The starting design was a 64-residue minibinder whose first and third helices lay against 6-carboxy-5,6,7,8-tetrahydropterin synthase from Actinomycetes.

Target sequence: MFEITKRFTIEAAHFLPLVPDQHPCANMHGHSYVVEVSVAGELDEYGWVMDFAEIGSVFEPIRTLLDHRLLNDVAGLENPTSEIMSQWIFESMRPNVPRLAWVKVSETATSSSTYRPG

Starting design: RPPLNIDFSRFDSAIEALDYYWEIYKGRYPAEGLSDEDLEYLRSLSPEDFFRVLFDLWDEYLAQ

Structure prediction before any mutation:
């Protein structure tokens, strides 16, 4: 059993509407998010779990919706925590990547959220 | 929205540019390189619309 990971970058802004008004996250803020996508499985005849280029192609519509956007404007991301973002991305990719294992969204070099179904 | 003359050439990323102009919007940085008319327009926007406008302008800059 192998697990492969591909990393993407999304530049976007958000605010968190449900936190108390005095919390810093209640204010508009931009991030350079790192999105990591993991696929698990056995090797095919090429020795791959999945072609990394195919993972990139499945992610591209997600990039188009999220990159250079206010995330709060995206349906399903009205409360755009990194937890909710990781789940939203996972569910958006799963129909085209049935062996998708998890999605990880990092807001900074030291903070991230990972969604695994289950 | 009116045409805006915003200099993006010194920035390596959308977030870097956005952070810089956000500090100008908040009055924490001098508004050097912006006309008074452009600054007045930008400050008339809600924070949400400011971010939407800046991202659109960045995308327009990249398309040149």
């Amino acid at each position: 059993m192998f697990e492969i990971t591909k990393r993407f970058t999304i530049e976007a802004a958000h605010f968190l509407p449900l936190v108390p008004d005095q919390h810093p996250c209640a204010n508009m803020h931009g991030h350079s998010y790192v999105v990591e996508v993991s696929v698990a499985g056995e090797l095919d005849e090429y020795g791959w779990v999945m072609d990394f280029a195919e993972i990139g192609s499945v992610f591209e519509p997600i990039r188009t919706l999220l990159d250079h956007r206010l995330l709060n404007d995206v349906a399903g991301l009205e409360n755009p925590t990194s937890e909710i973002m990781s789940q939203w991305i996972f569910e958006s990719m799963r129909p085209n990547v049935p062996r998708l294992a998890w999605v990880k969204v990092s807001e900074t070099a030291t903070s991230s959220s990972t969604y695994r179904p289950g | 929205r009116p045409p805006l003359n915003i200099d993006f050439s010194r920035f390596d990323s959308a977030i870097e540019a956005l952070d810089y102009y956000w500090e100008i919007y908040k009055g924490r940085y001098p508004a050097e390189g912006l006309s008074d008319e452009d600054l007045e327009y930008l400050r008339s926007l809600s924070p949400e619309d400011f971010f939407r406008v800046l991202f659109d302008l960045w995308d327009e800059y990249l398309a040149q």

Helix 1 met the target's strands around E11, G30 and H31, while helix 3 stretched from target M28 across A13 to H68, R69 and D73. All structures and binding effects described here were computed by a predictive model, and none was measured. Swaps always refer to binder residues.

## Trial 1: E48D, R52S, D59E

Loop residue E48 rested on target M28 and L70. In helix 3, R52 and D59 formed salt bridges with target D73 and R69 respectively, and D59 also hydrogen-bonded to target H68. The swaps were predicted to be harmful. No reliable pose emerged, but serine could not have kept arginine's charge pairing.

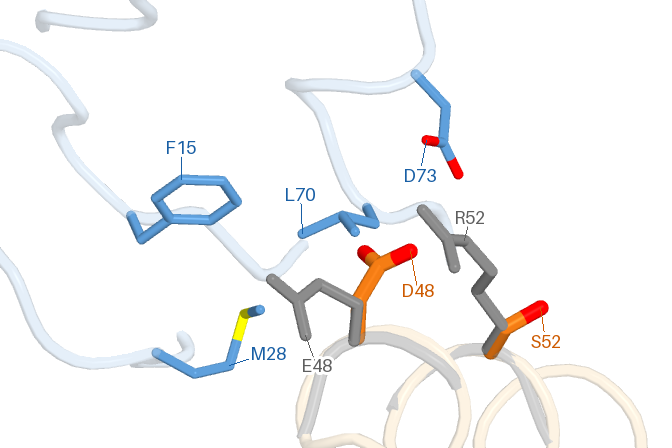
E48D and R52S on the earlier pose, with old side chains gray, new ones orange, and target M28, L70 and D73 blue. Throughout, dashed lines are the polar contacts of just the one model drawn; some don't hold up in repeat predictions, and the text doesn't count them.

## Trial 2: A14Y, F55M, L62S

A14 in helix 1 touched target H68 and made a backbone hydrogen bond to target E11. In helix 3, F55 covered target A12, A13, H68 and R69, while L62 grazed that histidine. This variant was predicted to bind far worse. Its placement was uncertain, though tyrosine may have crowded alanine's space while methionine gave up a flat packing face.

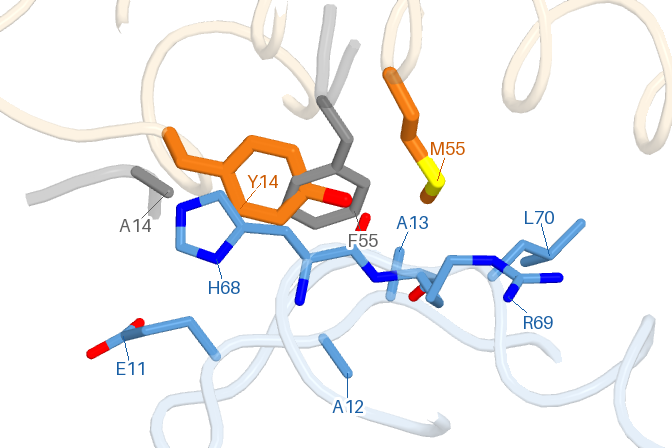
F55M and A14Y near target E11, A13 and H68.

## Trial 3: A14P, Y29A, E48S

A14 sat against target E11 and H68, and E48 against target M28 and L70. Loop residue Y29 had no steady partner. The predicted effect was deleterious, with no dependable pose. Proline lacks a backbone NH, so it probably forfeited the hydrogen bond to target E11.

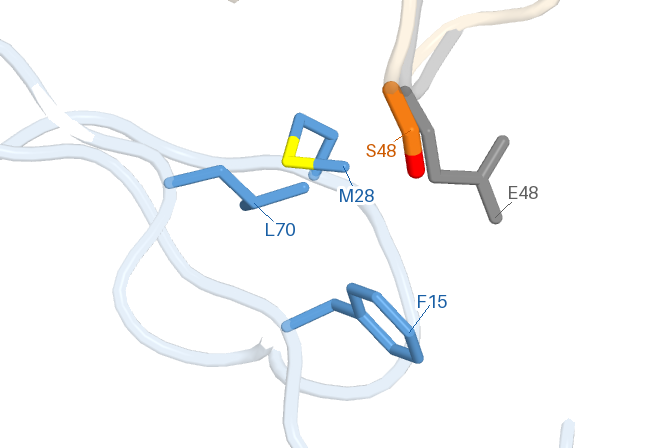
E48S on the earlier pose, beside target F15, M28 and L70.

## Trial 4: S13T, R52H, F55S

S13, just before helix 1, hydrogen-bonded to target E11. R52 paired with target D73, and F55 lay between the target's strand alanines and H68. Much worse binding was predicted. The new contacts were unresolved, but a small, polar serine plausibly left the ring's space unfilled.

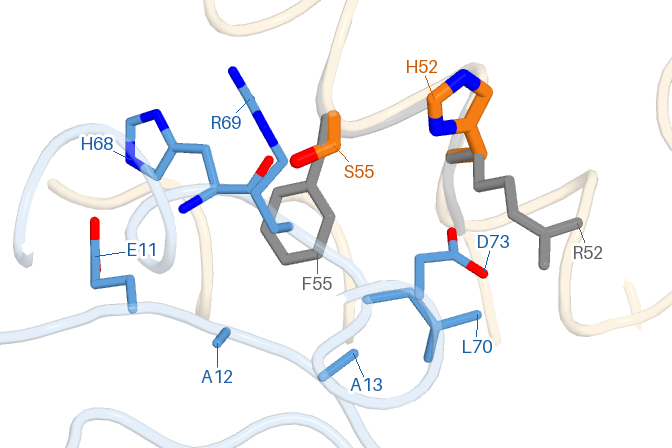
F55S and R52H on the earlier pose, near target A13, H68 and D73.

## Trial 5: P47Y, R52Y, F55T

Loop residue P47 only brushed target M28, whereas R52 held target D73 and F55 covered the patch around target A13. Together the swaps were predicted to be very harmful. The binder found no clear position, perhaps because threonine was too short to replace phenylalanine.

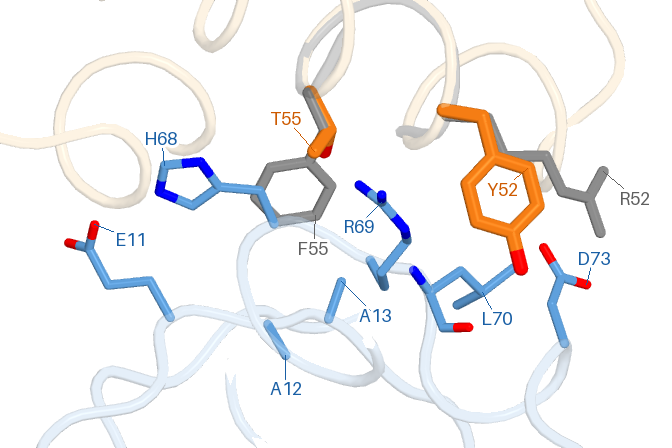
F55T and R52Y on the earlier pose, facing target A13, R69 and D73.

## Trial 6: A14R, I15S, P47Y

In helix 1, A14 met target E11 and H68, and I15 lay across target E11, G30 and H31. P47 skimmed target M28. The set was predicted to be strongly deleterious. Without a settled pose, lost nonpolar packing at 15 and excess bulk at 14 were both possible causes.

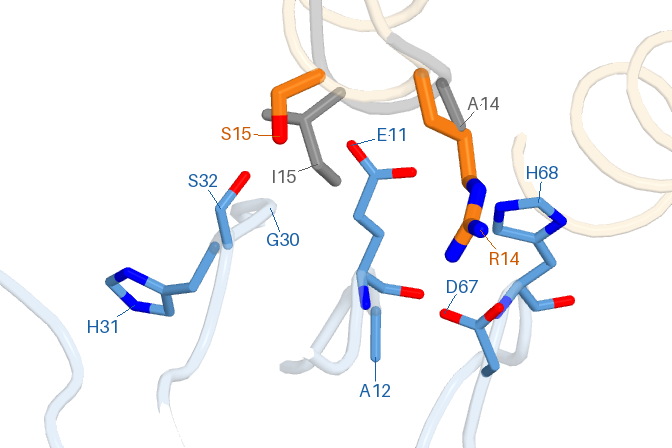
I15S and A14R on the earlier pose, by target E11, G30, H31 and H68.

## Trial 7: I15V, E48Y, W58F

I15 contacted the target's strands, E48 touched target M28 and L70, and W58 in helix 3 leaned on target H68. Predicted binding was far worse, and the geometry was uncertain. A smaller ring at 58 or an ill-fitting one at 48 could have contributed, but the three effects were inseparable.

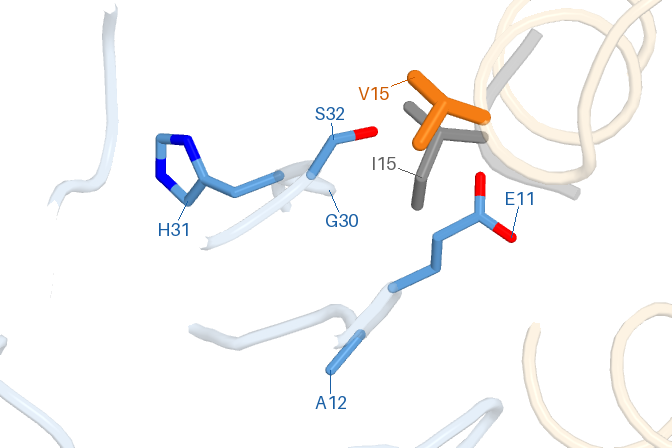
I15V on the earlier pose, against target E11, G30 and H31.

## Trial 8: I15E, A17L, E23A

Of these helix 1 residues, only I15 steadily touched the target, at E11, G30 and H31. The swaps were predicted to be highly harmful. No trustworthy pose resulted, although glutamate at 15 would likely have been repelled by target E11.

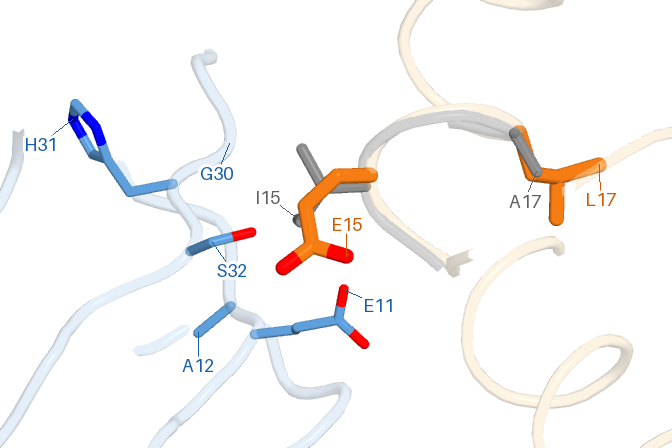
I15E and A17L on the earlier pose, with target E11, G30 and H31.

## Trial 9: P47G, R52H, F55Y

P47 lay at the edge of target M28, R52 bridged to target D73, and F55 nestled against target A12, A13, H68 and R69. The variant was predicted to bind much worse. Its contacts could not be assigned. Tyrosine's hydroxyl may have lacked room or a partner, and glycine may have loosened the loop.

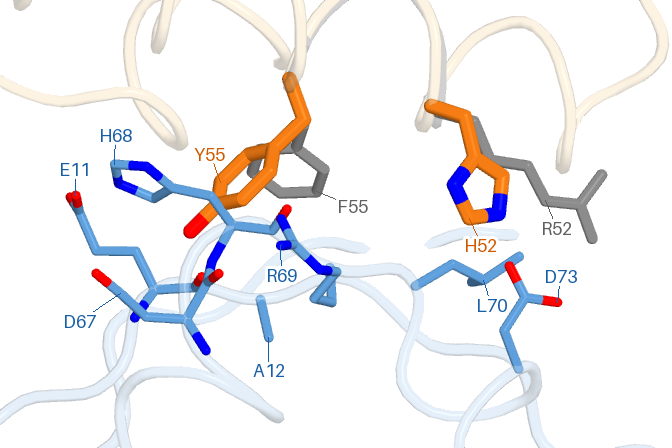
F55Y and R52H on the earlier pose, near target H68, R69 and D73.

## Trial 10: L18D, F55W, D59Q

L18 in helix 1 had no lasting target contact, while F55 and D59 both engaged target H68 and R69. A strongly deleterious effect was predicted, so the starting design remained the current lead. The pose was unresolved, but tryptophan may have been too large, and glutamine could not form aspartate's salt bridge.

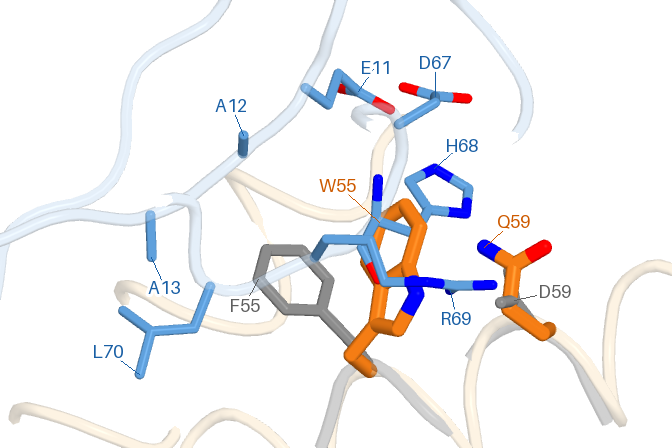
F55W and D59Q on the earlier pose, beside target A13, H68 and R69.

## Trial 11: P47A, F51P, R52H

P47 scarcely reached target M28, F51 in helix 3 pressed on target A13, M28 and H29, and R52 paired with target D73. The combination was predicted to be beneficial and became the current lead.

A47 made no steady contact. P51 sat on target M28 and L70, and H52 lay against target R69 and L70 while hydrogen-bonding to target D73. In helix 1, L18 now reached target A13 and M28, and D19 reached target H29. However, S13 and A14 lost their hydrogen bonds to target E11, and E48 left target M28.

Removing the bulky ring may have let helix 1 settle against the vacated surface, and proline is often tolerated near the start of a helix. No swap was tested alone, so the credit belonged to the set.

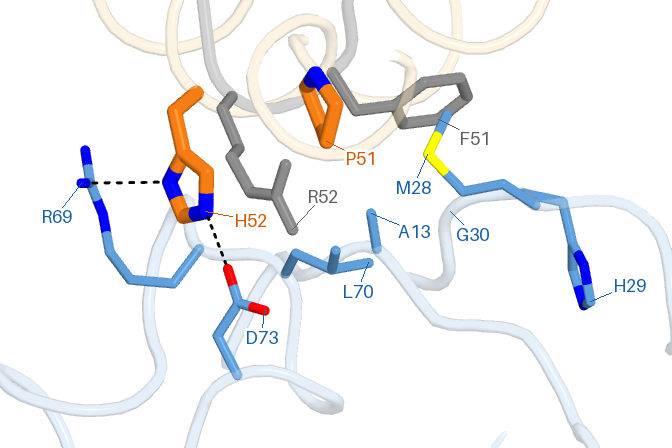
F51P and R52H among target A13, M28, L70 and D73.

## Trial 12: E48D, P51E, D59A

In the current lead, E48 lay against the like-charged target D73, P51 touched target M28 and L70, and D59 hydrogen-bonded to target H68. Changing all three was predicted to be very harmful. No firm pose appeared, but glutamate probably suited the nonpolar patch poorly, and alanine's side chain could not hydrogen-bond.

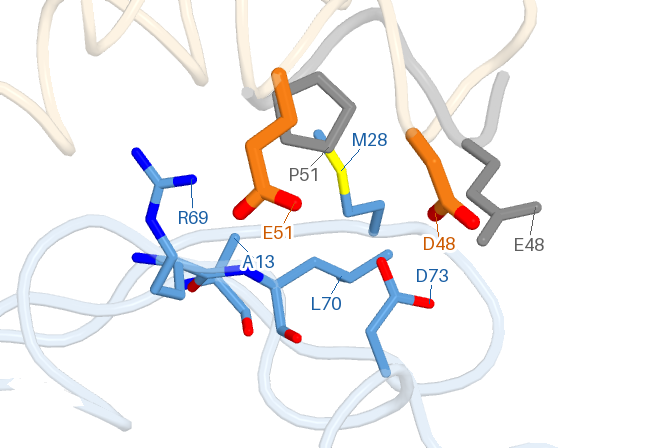
P51E and E48D on the earlier pose, near target M28, L70 and D73.

## Trial 13: D19L, D56E, D59S

D19 touched target H29 and hydrogen-bonded to the backbone of target G30. In helix 3, D56 grazed target R69 and D59 bonded to target H68. Far worse binding was predicted, with the placement left uncertain. Leucine's inability to accept the backbone's hydrogen bond offered one explanation.

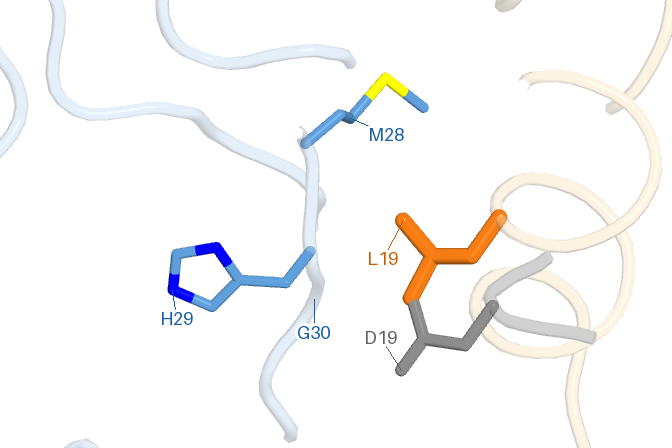
D19L beside target M28, H29 and G30.

## Trial 14: E23S, H52K, F55Q

E23 now hydrogen-bonded to target N27, H52 engaged target R69, L70 and D73, and F55 still covered target A12 and A13. These swaps were predicted to be severely deleterious. The new contacts were unclear, though flexible polar chains may have packed less well than the two rings.

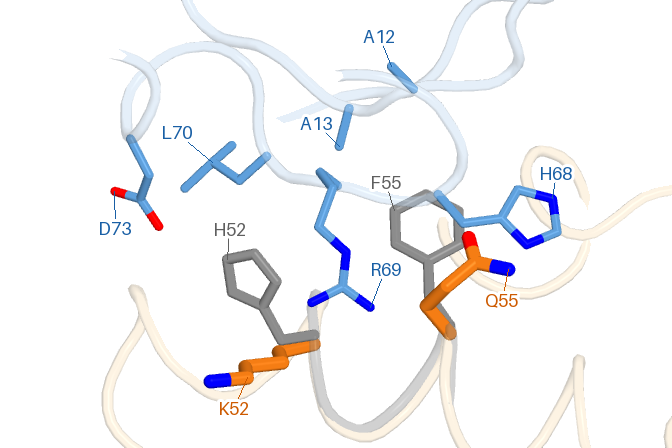
F55Q and H52K on the earlier pose, by target A13, R69 and D73.

## Trial 15: A14G, D19E, E48D

A14 touched target H68, D19 met target H29 and G30, and E48 adjoined target D73. The variant was predicted to bind far worse and had no convincing pose. Glycine may have destabilized helix 1, and the longer acid at 19 may have overshot its partner.

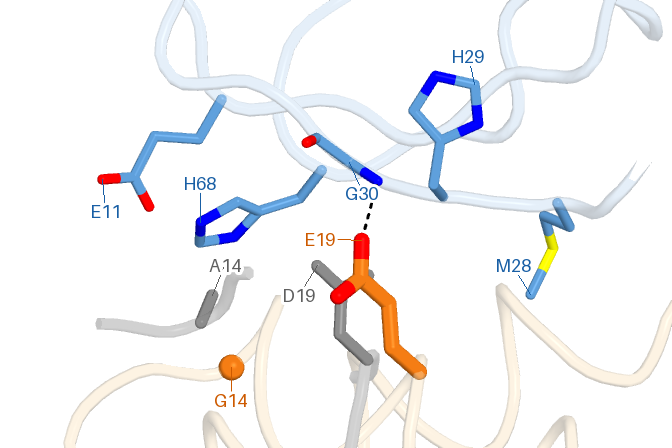
D19E and A14G with target H29, G30 and H68.

## Trial 16: P51L, H52S, F55L

P51, H52 and F55 formed a face of helix 3 spanning target M28, L70, D73, A13 and H68. Replacing them was predicted to be very harmful. The arrangement was undetermined, but the result suggested that this face depended on shape as well as hydrophobicity.

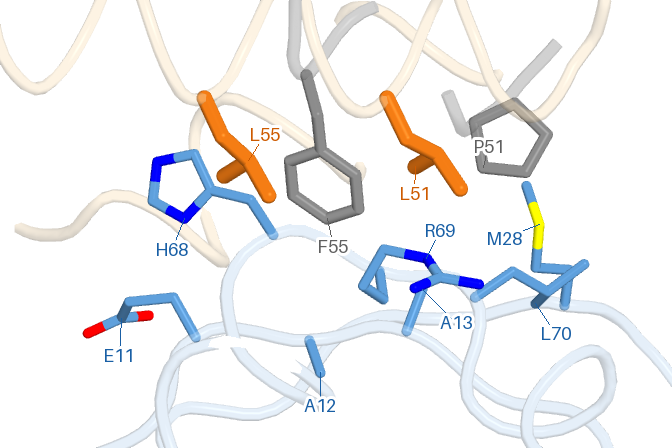
P51L and F55L against target A13, M28, H68 and L70.

## Trial 17: S13H, I15V, E48R

S13 by now only brushed target E11, I15 lay on target E11, G30 and H31, and E48 faced the negative charge of target D73. This variant was predicted to bind far better and became the current lead.

H13 rested on target E11 and hydrogen-bonded to it, and A14 regained its backbone bond there. V15 kept isoleucine's partners. R48 lay against target F15 and formed a salt bridge with target D73. Turning repulsion into attraction probably helped, as may the renewed hold on target E11, but their shares were not isolated.

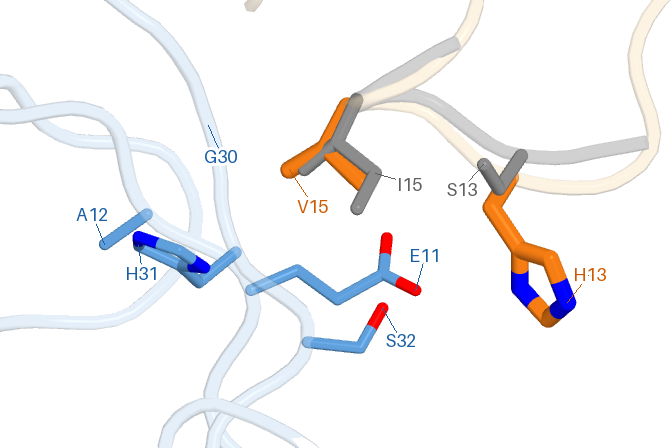
I15V and S13H beside target E11, G30 and H31.

## The resulting design

The best design overall came from trial 17 and carried S13H, I15V, P47A, E48R, F51P and R52H. It had a confidently modelled interface and was predicted to bind far better than the start.

Final design: RPPLNIDFSRFDHAVEALDYYWEIYKGRYPAEGLSDEDLEYLRSLSARDFPHVLFDLWDEYLAQ

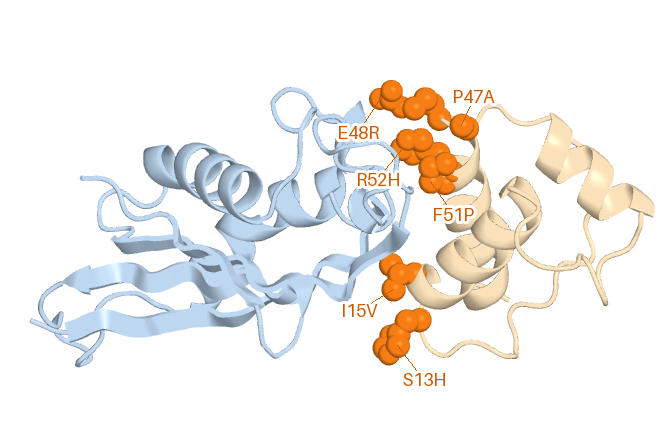
The final complex, with the target pale blue, the binder pale orange and the changed side chains as orange spheres.

## What this target wanted

Because swaps came in threes, these preferences were inferred from combinations. Around helix 1, the predictions favored a hydrogen-bond donor at 13 for target E11, alanine with its free backbone NH at 14, and branched nonpolar side chains at 15 and 18. Binder D19 supplied a short acceptor for the backbone of target G30, while binder W22, E23 and R28 hydrogen-bonded to target N27.

Around helix 3, they favored a positive charge at 48 and histidine at 52 beside target D73, compact proline at 51 on target M28 and L70, phenylalanine at 55, and aspartate at 59 for target H68. They disfavored acids facing target E11 or D73, charge against target M28 and L70, and every combination that replaced binder A14, D19, F55 or D59.